Mutating a nanobody against a dirigent protein

The target, a dirigent protein from a flowering plant, had this sequence: MTPSISATHFLFLLLILSSSIAYSQQDEAFFVKKSMDKKLLGLETEQLSHLRLYWHDVLSGENPTSIEIVPPISDKFISGFGYIRMIDNALTEEQDRSSKLLGRAQGLYASASQDKVALLMAMNFVFTSGKYNGSSISLYGRNPWLENVRELSVIGGSGLFRFARGYATLHTVEIDIAKGNAVVEYNIYIFHYADSIALF

The starting nanobody was: QVQLVESGGGLVQAGGSLRLSCAASGSDISDSVLGWYRQAPGKQRELVAAISYLFGIRYADSVKGRFTLSRDNAKNTVYLQMNSLKPEDTAVYYCNVIREGDYWGQGTQVTVSS

This is the structural model for those sequences.
């Protein structure tokens, strides 16, 4: 009794299909370690939080927190195009510098326009007190710093702000022209997970 | 909303000095980006000097050590002190202020005779 060519081919096709599925799964296992369960990580419920804090840019004096690292590339741009500063700026609860320290803004900003006055801002706000101690948010965007109110993006975060997104509005509340110091009020609106679990 | 009036140009012999003034009205310019441009006949406008509280005072290489930019915030005025003038400094000098917009004066003629 000759087995049906159809039955023999069907079994062989099943073996080939099983091998192809196994190779596909092996390729994903090479660099995809495991699909994660969002529920077990507390990634089900987003909340919108509003943070208000004050950012202190100290360019001169005994203890500057904002350091010139690249002078303007060319003297032909009134905008200071190519100018870069590295920062480690205090973040405080109130405009007064002596108010509660919430964390530090660490990163850089650069004059990023040849014909306009605008900064590229690339910073992490690293919290050092309160509920979010050890967590951070990442801010990025265009800051036309001579305008009354301007906006940056919250493009991510770490710790309790993992997967965070949102925006910040910036309003300069103090300028000391002689010293080059500035205080900027940040209002930050963050979508983040309410029950996020910070893993080290 | 910012209006700028330049003054202080004129004719001067080589090696001489002039002081240009740019008086602003309409808004306080103390926190602005400020500068002077110049344009000689048949040439492109070039930056001479600029000031901001962020990057301080910057000068074109051709004028360093000879020109001094300053401001008087109480008078809402920007100055360009020009010393050791050369014939190649002959140009129309323009004050420029950048705030929410880009504001220019009408220009003042500087002529340096050899």
């Amino acid at each position: 009794m000759t087995p049906s060519i159809s039955a023999t081919h069907f079994l062989f096709l099943l073996l080939i299909l099983s091998s192809s599925i196994a190779y596909s799964q092996q390729d994903e296992a090479f660099f995809v370690k495991k699909s994660m369960d969002k529920k077990l990580l507390g990634l089900e419920t987003e909340q919108l939080s509003h943070l208000r804090l004050y950012w202190h840019d100290v360019l001169s004096g005994e203890n500057p927190t904002s350091i010139e690292i690249v002078p303007p590339i060319s003297d032909k741009f009134i905008s200071g195009f190519g100018y870069i500063r590295m920062i480690d700026n205090a973040l405080t609860e109130e405009q007064d510098r002596s108010s509660k320290l919430l964390g530090r803004a660490q990163g850089l900003y650069a004059s990023a326009s040849q014909d306009k006055v605008a900064l590229l801002m690339a910073m992490n706000f690293v919290f050092t007190s309160g509920k979010y101690n050890g967590s951070s948010i990442s801010l990025y965007g265009r800051n036309p710093w001579l305008e009354n109110v301007r906006e940056l993006s919250v493009i991510g975060g770490s710790g309790l702000f993992r997967f965070a997104r949102g925006y910040a509005t910036l309003h300069t509340v103090e300028i000391d022209i002689a010293k080059g110091n500035a205080v900027v009020e940040y209002n930050i609106y963050i979508f983040h997970y309410a029950d996020s679990i910070a893993l080290f | 909303q910012v209006q700028l009036v330049e003054s202080g140009g004129g004719l001067v012999q080589a090696g001489g000095s002039l002081r240009l003034s740019c008086a602003a009205s309409g808004s306080d310019i103390s926190d602005s980006v400020l500068g002077w441009y110049r344009q000689a006949p048949g040439k492109q406008r070039e930056l001479v000097a600029a000031i901001s509280y962020l990057f301080g005072i910057r000068y074109a290489d051709s004028v360093k050590g000879r020109f001094t930019l300053s401001r008087d915030n109480a008078k809402n005025t920007v100055y360009l002190q020009m010393n050791s003038l050369k014939p190649e400094d002959t140009a129309v000098y323009y004050c420029n202020v950048i705030r929410e917009g880009d504001y220019w004066g009408q220009g003042t003629q500087v002529t340096v005779s050899s």

The site combined strand residues of the target, including Tyr83, Val117, Leu119 and Ile175, with the loop from Pro72 to Gly80 and the loop bearing Trp145. Target Ile78 was surrounded by binder Val33, Tyr37, Leu47, Ala50, Asn96 and Ile98, while CDR2 reached target Tyr83 and Trp145. Numbering runs sequentially along each chain, without an antibody scheme. All structures and binding effects here were computed, and none was measured. Each design was built on, and compared with, the best one so far, called the reference.

The Leu34→Val + Arg58→Lys design's predicted affinity decreased. Position 34 in CDR1 only grazed target Ile78 with either side chain, and in CDR2 lysine lay against target Pro72 as arginine had. Nearby, binder Phe55 traded target Ser79 for Pro72. These small shifts did not explain the loss, and the starting nanobody remained the reference.

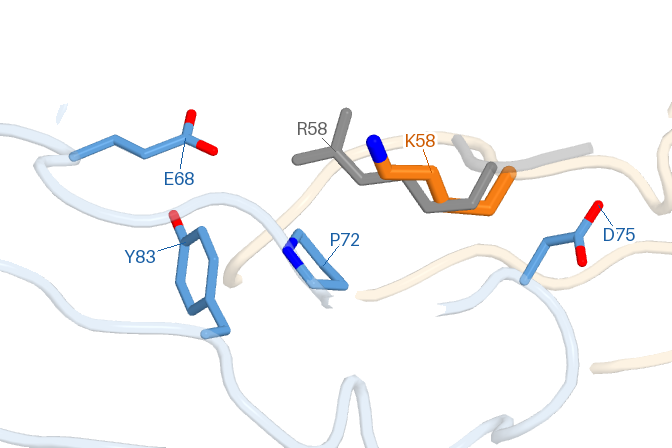
Arg58→Lys near target Pro72 and Asp75, with the old side chain in gray, the new one in orange and target residues in blue. Throughout, dashed lines are the polar contacts of just the one model drawn; the text counts only contacts that most of the models share.

Compared with the reference, the binder carrying Asp31→Gln + Glu100→Asn showed a gain in predicted affinity. In CDR3, Glu100 had made no lasting contact. Asn100 lay against target Glu147 and Asn148, hydrogen-bonded to the backbone of Asn148, and paired its own backbone with that of Leu146. Removing a negative charge beside Glu147 plausibly let the loops approach. In CDR1, Gln31 settled on target Ile175, which aspartate had only brushed, so either mutation may have contributed. Both were carried forward.

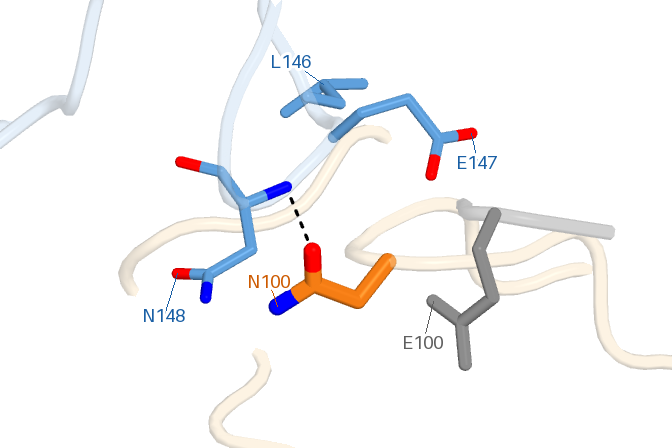
Glu100→Asn beside target Leu146, Glu147 and Asn148.

Introduced into the new reference, Phe55→Leu + Tyr59→Phe produced a gain in modelled binding. Both lay in CDR2. Phe55 had rested on target Pro72, Ser79 and Gly80, whereas leucine kept Pro72 and met Tyr83. Position 59 stayed at the fringe of target Asp75. Binder Arg58 exchanged a salt bridge with Asp75 for hydrogen bonds to the backbone of target Phe77 and Ile78, perhaps because the smaller leucine let that loop sit differently. This design became the reference.

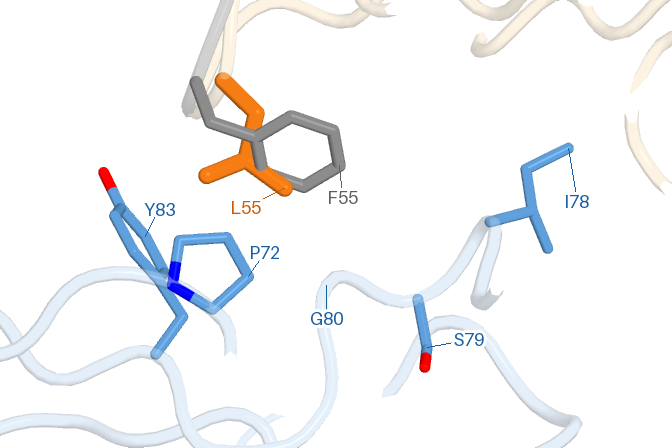
Phe55→Leu among target Pro72, Ser79, Gly80 and Tyr83.

Bearing Ser30→Phe + Tyr53→Lys + Gly101→Asn, the binder was predicted to bind much less strongly. It could not be placed reliably on the target, so only the old contacts offered clues. Ser30 and Gly101 had been peripheral, but Tyr53 in CDR2 had fitted among target Leu59, Trp145, Ile175 and residues 180 to 182, with a hydrogen bond to Asp57. Replacing that ring with a flexible, charged chain was a likely cost, though it was not tested alone.

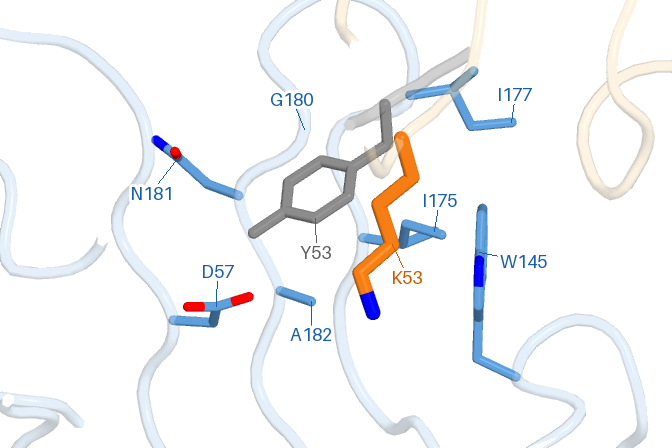
Tyr53→Lys with target Asp57, Trp145, Ile175 and Gly180.

The computed affinity of Val33→Ile + Leu54→Tyr + Arg58→Val sank far below the reference. Again no trustworthy complex emerged. Val33 had touched target Ile78, Val117, Trp145 and Leu146, and Leu54 had nestled among Tyr83, Tyr109, Leu119 and Trp145, where a tyrosine may have been too large. Valine at 58 could not supply arginine's hydrogen bonds to the target backbone. Any of the three could have been responsible.

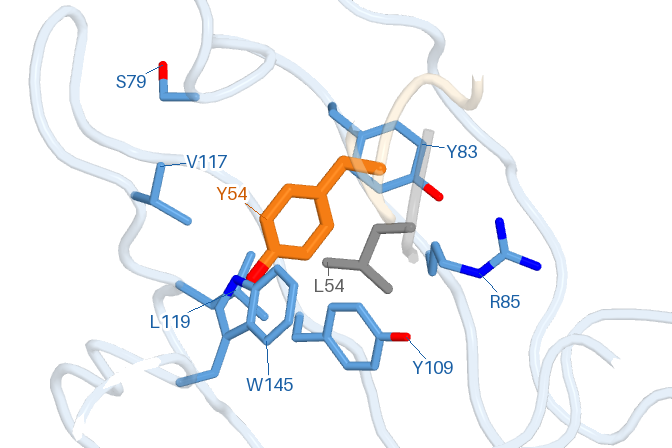
Leu54→Tyr, laid onto the earlier design's pose, among target Tyr83, Tyr109, Leu119 and Trp145.

Predicted binding with Ser32→Ala + Val33→Leu + Leu34→Val improved. Of these CDR1 residues, only position 33 was properly in the interface. Leucine kept valine's contacts with target Ile78, Val117 and Leu146 but gave up Trp145. Ala32 skimmed target Leu146 as serine had, and Val34 made no persistent contact. A better hydrophobic fit or a better-shaped loop was possible, but the contacts showed no obvious gain. All three were carried into the reference.

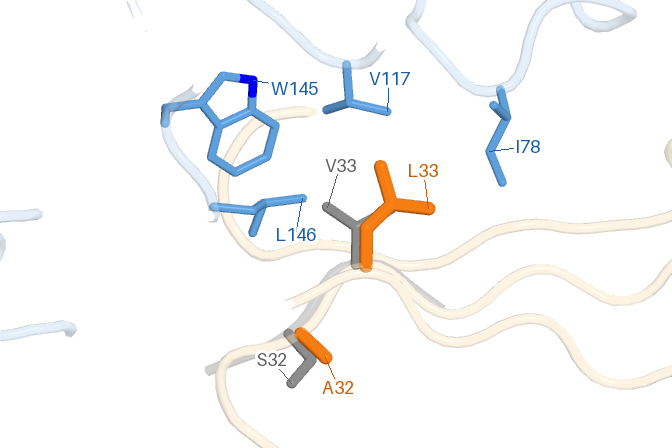
Val33→Leu and Ser32→Ala with target Ile78, Val117, Trp145 and Leu146.

The Tyr53→His + Arg58→Tyr design's predicted affinity fell steeply, and its position on the target was uncertain. Tyr53 had lain against target Trp145 and Ile175, for which histidine offered a smaller, more polar ring. At 58, a stiff tyrosine was unlikely to reproduce arginine's hydrogen bonds to the backbone of target Phe77 and Ile78.

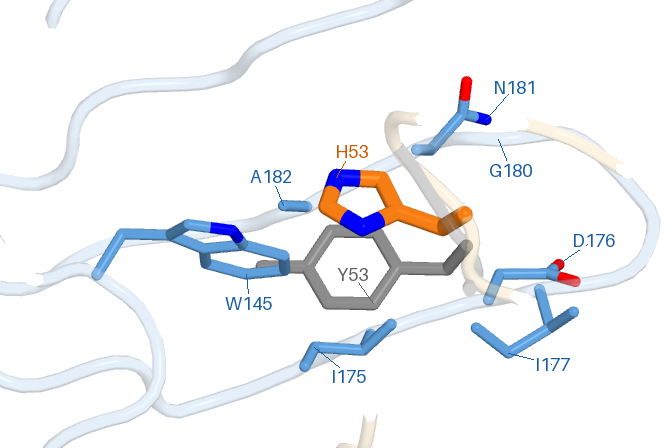
Tyr53→His near target Trp145, Ile175 and Ile177.

Relative to the reference, Ser52→His + Leu55→Ile + Gly101→Thr showed a large loss of computed affinity. His52 reached target Trp145, which serine had hardly touched, Ile55 stayed on Tyr83, and Thr101 lost glycine's faint contact with Glu147. The apparent damage lay elsewhere: binder Arg58 lost its bonds to target Phe77 and Ile78, and binder Asn100 its backbone pairing with Leu146. The added packing seemed a poor exchange for these.

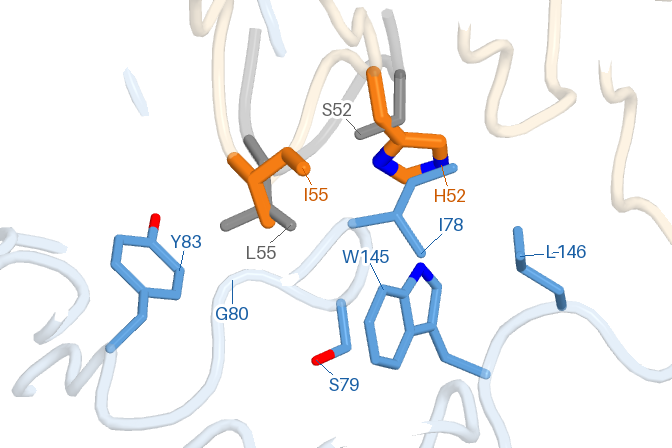
Leu55→Ile and Ser52→His with target Tyr83, Trp145 and the Ile78 loop.

Placed in the reference, Leu55→Ser + Asn100→His produced a large loss in predicted binding. Ser55 still touched target Tyr83, though with much less nonpolar surface to offer. His100 retained the backbone pairing with target Leu146 and lay against Glu147 and Asn148, but lacked asparagine's hydrogen bond to the Asn148 backbone. Binder Leu33 also left target Val117. The contacts looked similar overall, so their quality may have mattered more than their presence.

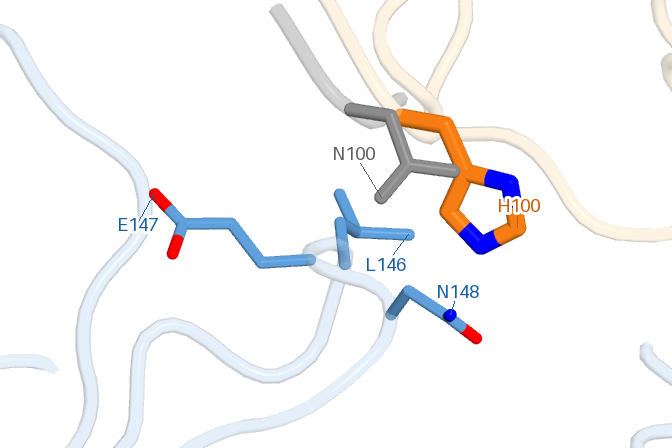
Asn100→His beside target Leu146, Glu147 and Asn148.

With Leu55→Ile + Arg99→Met, the binder was expected to bind far less strongly. Position 99 in CDR3 remained marginal to target Leu146. Ile55 this time left target Tyr83 and only brushed Ile78, Ser79 and Gly80, and binder Arg58 again lost its bonds to the target backbone. Since that happened in both Ile55 designs, branching close to the main chain may have disturbed this part of CDR2.

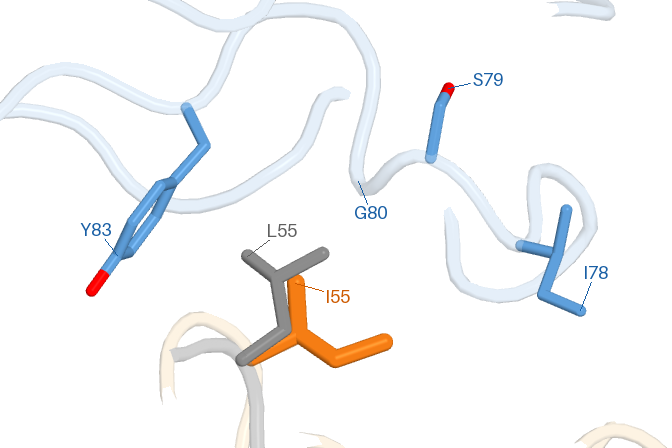
Leu55→Ile with target Ile78, Ser79, Gly80 and Tyr83.

The modelled affinity of Tyr53→Phe + Ile98→Asp dropped well below the reference. Phe53 left target Trp145 and spread over Leu59, Ile175, Ile177 and residues 180 to 182. In CDR3, Ile98 had covered target Val117 and Leu146, but aspartate kept only Leu146, putting a charge on a hydrophobic patch, which was probably costly. Binder Leu33 lost Val117 too, and Arg58 its backbone bonds, despite a new hydrogen bond from binder Arg99 to target Asn148.

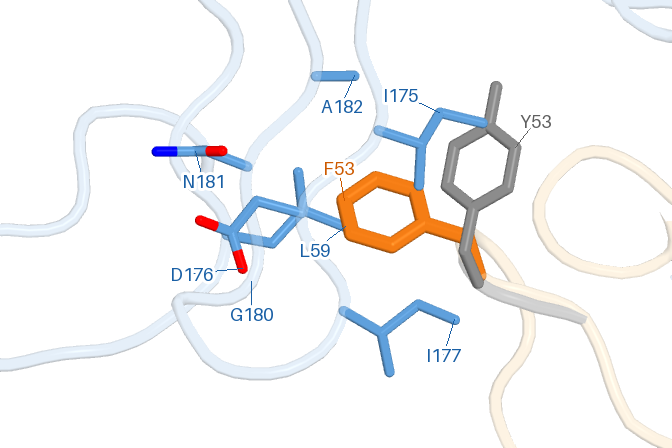
Tyr53→Phe among target Leu59, Ile175, Ile177 and Gly180.

Predicted binding with Ala32→Tyr + Gly101→Lys worsened sharply. Neither new side chain found real purchase: Tyr32 just grazed target Leu146 and Ile177, and Lys101 formed no lasting salt bridge with Glu147. Binder Asn100 lost its hydrogen bonds to target Leu146 and Asn148, and Arg58 its bond to Ile78. As Thr101 had also accompanied loss of the Leu146 pairing, glycine may have allowed the turn that positioned Asn100.

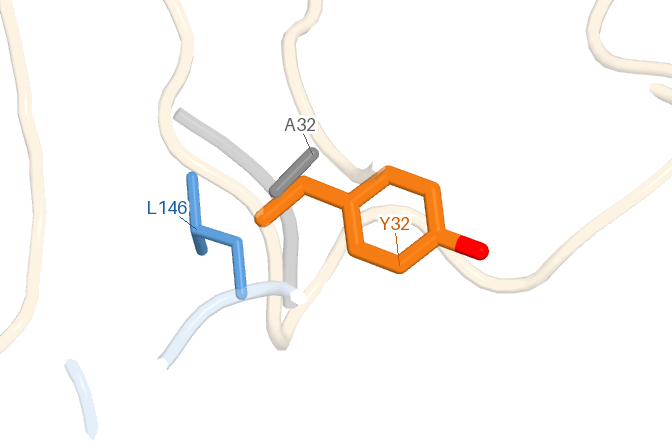
Ala32→Tyr near target Leu146.

The Tyr53→Asn + Ile98→Leu design's computed affinity decreased. Asn53 kept target Trp145 and Ile175, added Ile177 and Gly180, and hydrogen-bonded to the Gly180 backbone. Leu98 held target Val117 but let go of Leu146. The new polar contact may not have repaid the loss of an aromatic ring and of isoleucine's particular shape.

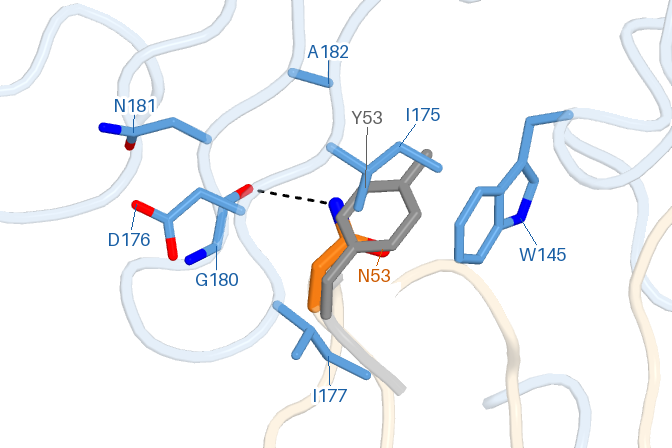
Tyr53→Asn with target Trp145, Ile175, Ile177 and Gly180.

Against the reference, the binder carrying Arg58→Lys + Ile98→Leu showed a severe loss of predicted affinity, with no dependable binding geometry. Both mutations were conservative, yet lysine lacks the broad guanidinium group suited to bridging the backbone of target Phe77 and Ile78, and leucine branches differently over Val117 and Leu146. Leu98 had just appeared in a milder loss, which cast suspicion on Lys58 or the combination.

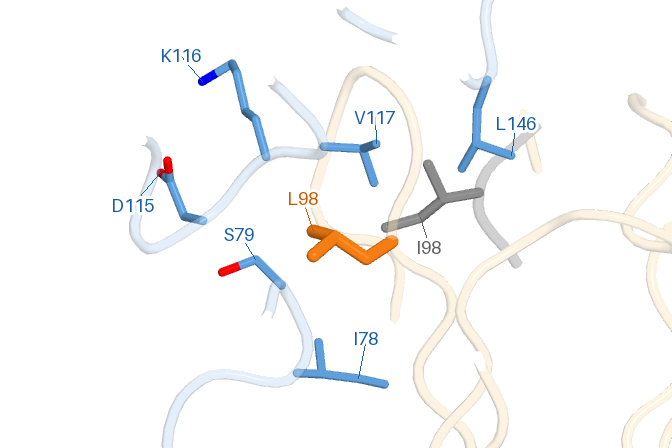
Ile98→Leu near target Ile78, Val117 and Leu146.

Added to the reference, Tyr53→Ser + Leu54→Lys produced a loss in modelled binding. Ser53 left target Trp145 and Ile175 and formed main-chain hydrogen bonds with Ile177 and Gly180. Lys54 made a salt bridge with target Asp57 and a hydrogen bond to Tyr109, but lacked leucine's packing on Leu119 and its backbone bond to Tyr83. Partly burying a charge and removing a ring probably cost more than these polar contacts returned.

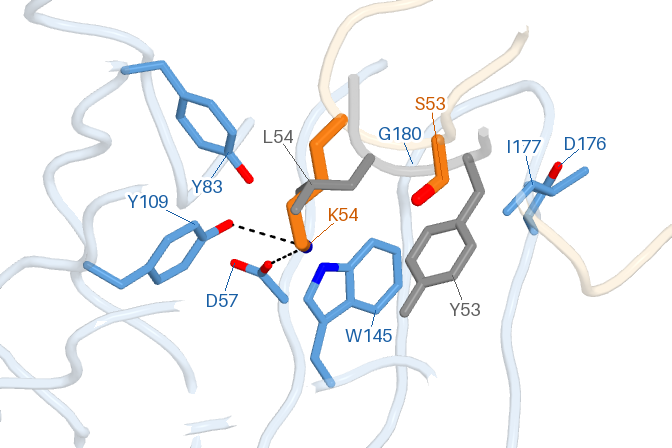
Leu54→Lys and Tyr53→Ser with target Asp57, Tyr109, Trp145, Ile177 and Gly180.

Bearing Ser30→Tyr + Leu33→Tyr, the binder was predicted to bind much more weakly. Tyr30 rested on target Ile177, which serine had scarcely reached. Tyr33 kept leucine's partners, target Ile78, Val117 and Leu146, and added a hydrogen bond to the Ile78 backbone. The contacts did not account for the loss, although two large rings could have strained CDR1.

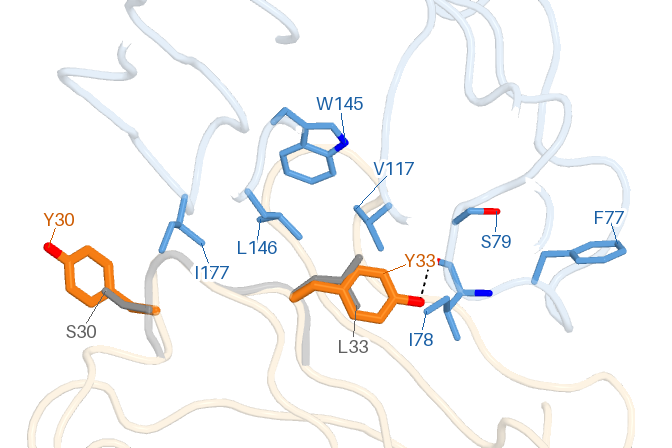
Leu33→Tyr and Ser30→Tyr with target Ile78, Val117, Leu146 and Ile177.

The expected affinity of Leu54→Ser + Ile98→Arg fell below the reference. Ser54 hydrogen-bonded to target Tyr83 and touched Arg85, but gave up packing on Tyr109, Leu119 and Trp145. Arg98 left target Val117 and Leu146 for a hydrogen bond to the Asp115 backbone. Both mutations traded hydrophobic burial for polar contacts, the likely reason for the decline.

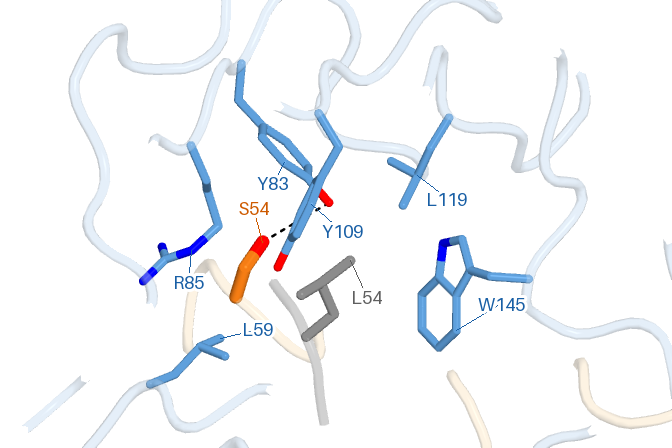
Leu54→Ser among target Tyr83, Arg85, Tyr109, Leu119 and Trp145.

The best design overall therefore carried Asp31→Gln + Ser32→Ala + Val33→Leu + Leu34→Val + Phe55→Leu + Tyr59→Phe + Glu100→Asn. It was predicted to bind far better than the starting nanobody, with a confidently modelled interface.

Its sequence was: QVQLVESGGGLVQAGGSLRLSCAASGSDISQALVGWYRQAPGKQRELVAAISYLLGIRFADSVKGRFTLSRDNAKNTVYLQMNSLKPEDTAVYYCNVIRNGDYWGQGTQVTVSS

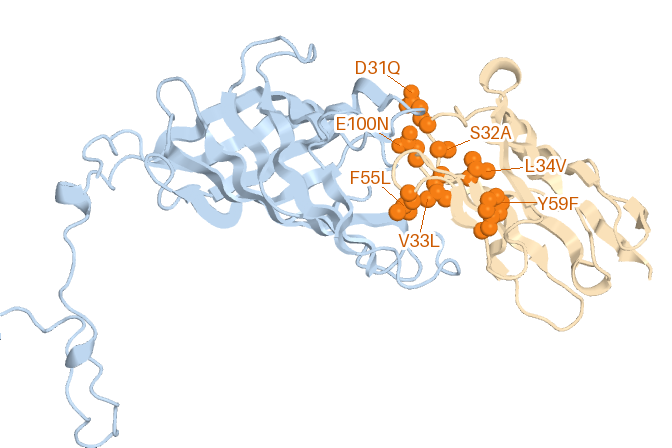
The final complex, with the target in pale blue, the binder in pale orange and side chains that differ from the start as orange spheres.

Because mutations always came in groups, the preferences at single positions remain inferences. The predictions favored medium-sized aliphatic side chains at the centre: binder Leu33 and Ile98 on target Val117 and Leu146, Leu54 among Tyr83, Tyr109, Leu119 and Trp145, and Leu55 against Tyr83. Binder Tyr53 supplied a ring for target Trp145 and Ile175, with Gln31 alongside, while framework Tyr37 and Leu47 joined Leu33 around target Ile78. The main polar anchors were binder Arg58, bonded to the backbone of target Phe77 and Ile78, and a neutral Asn100, bonded to that of Leu146 and Asn148. Framework Lys64 kept its salt bridge with target Asp75.

The predictions went against designs that put polar or charged residues at binder positions 54 or 98, serine or isoleucine at 55, large rings at 30, 32 or 33, or anything else tried in place of Tyr53, Arg58 or Gly101. Even isoleucine and leucine did not seem interchangeable. What they favored was close hydrophobic fit with both backbone anchors intact, and extra contacts elsewhere did not make up for losing it.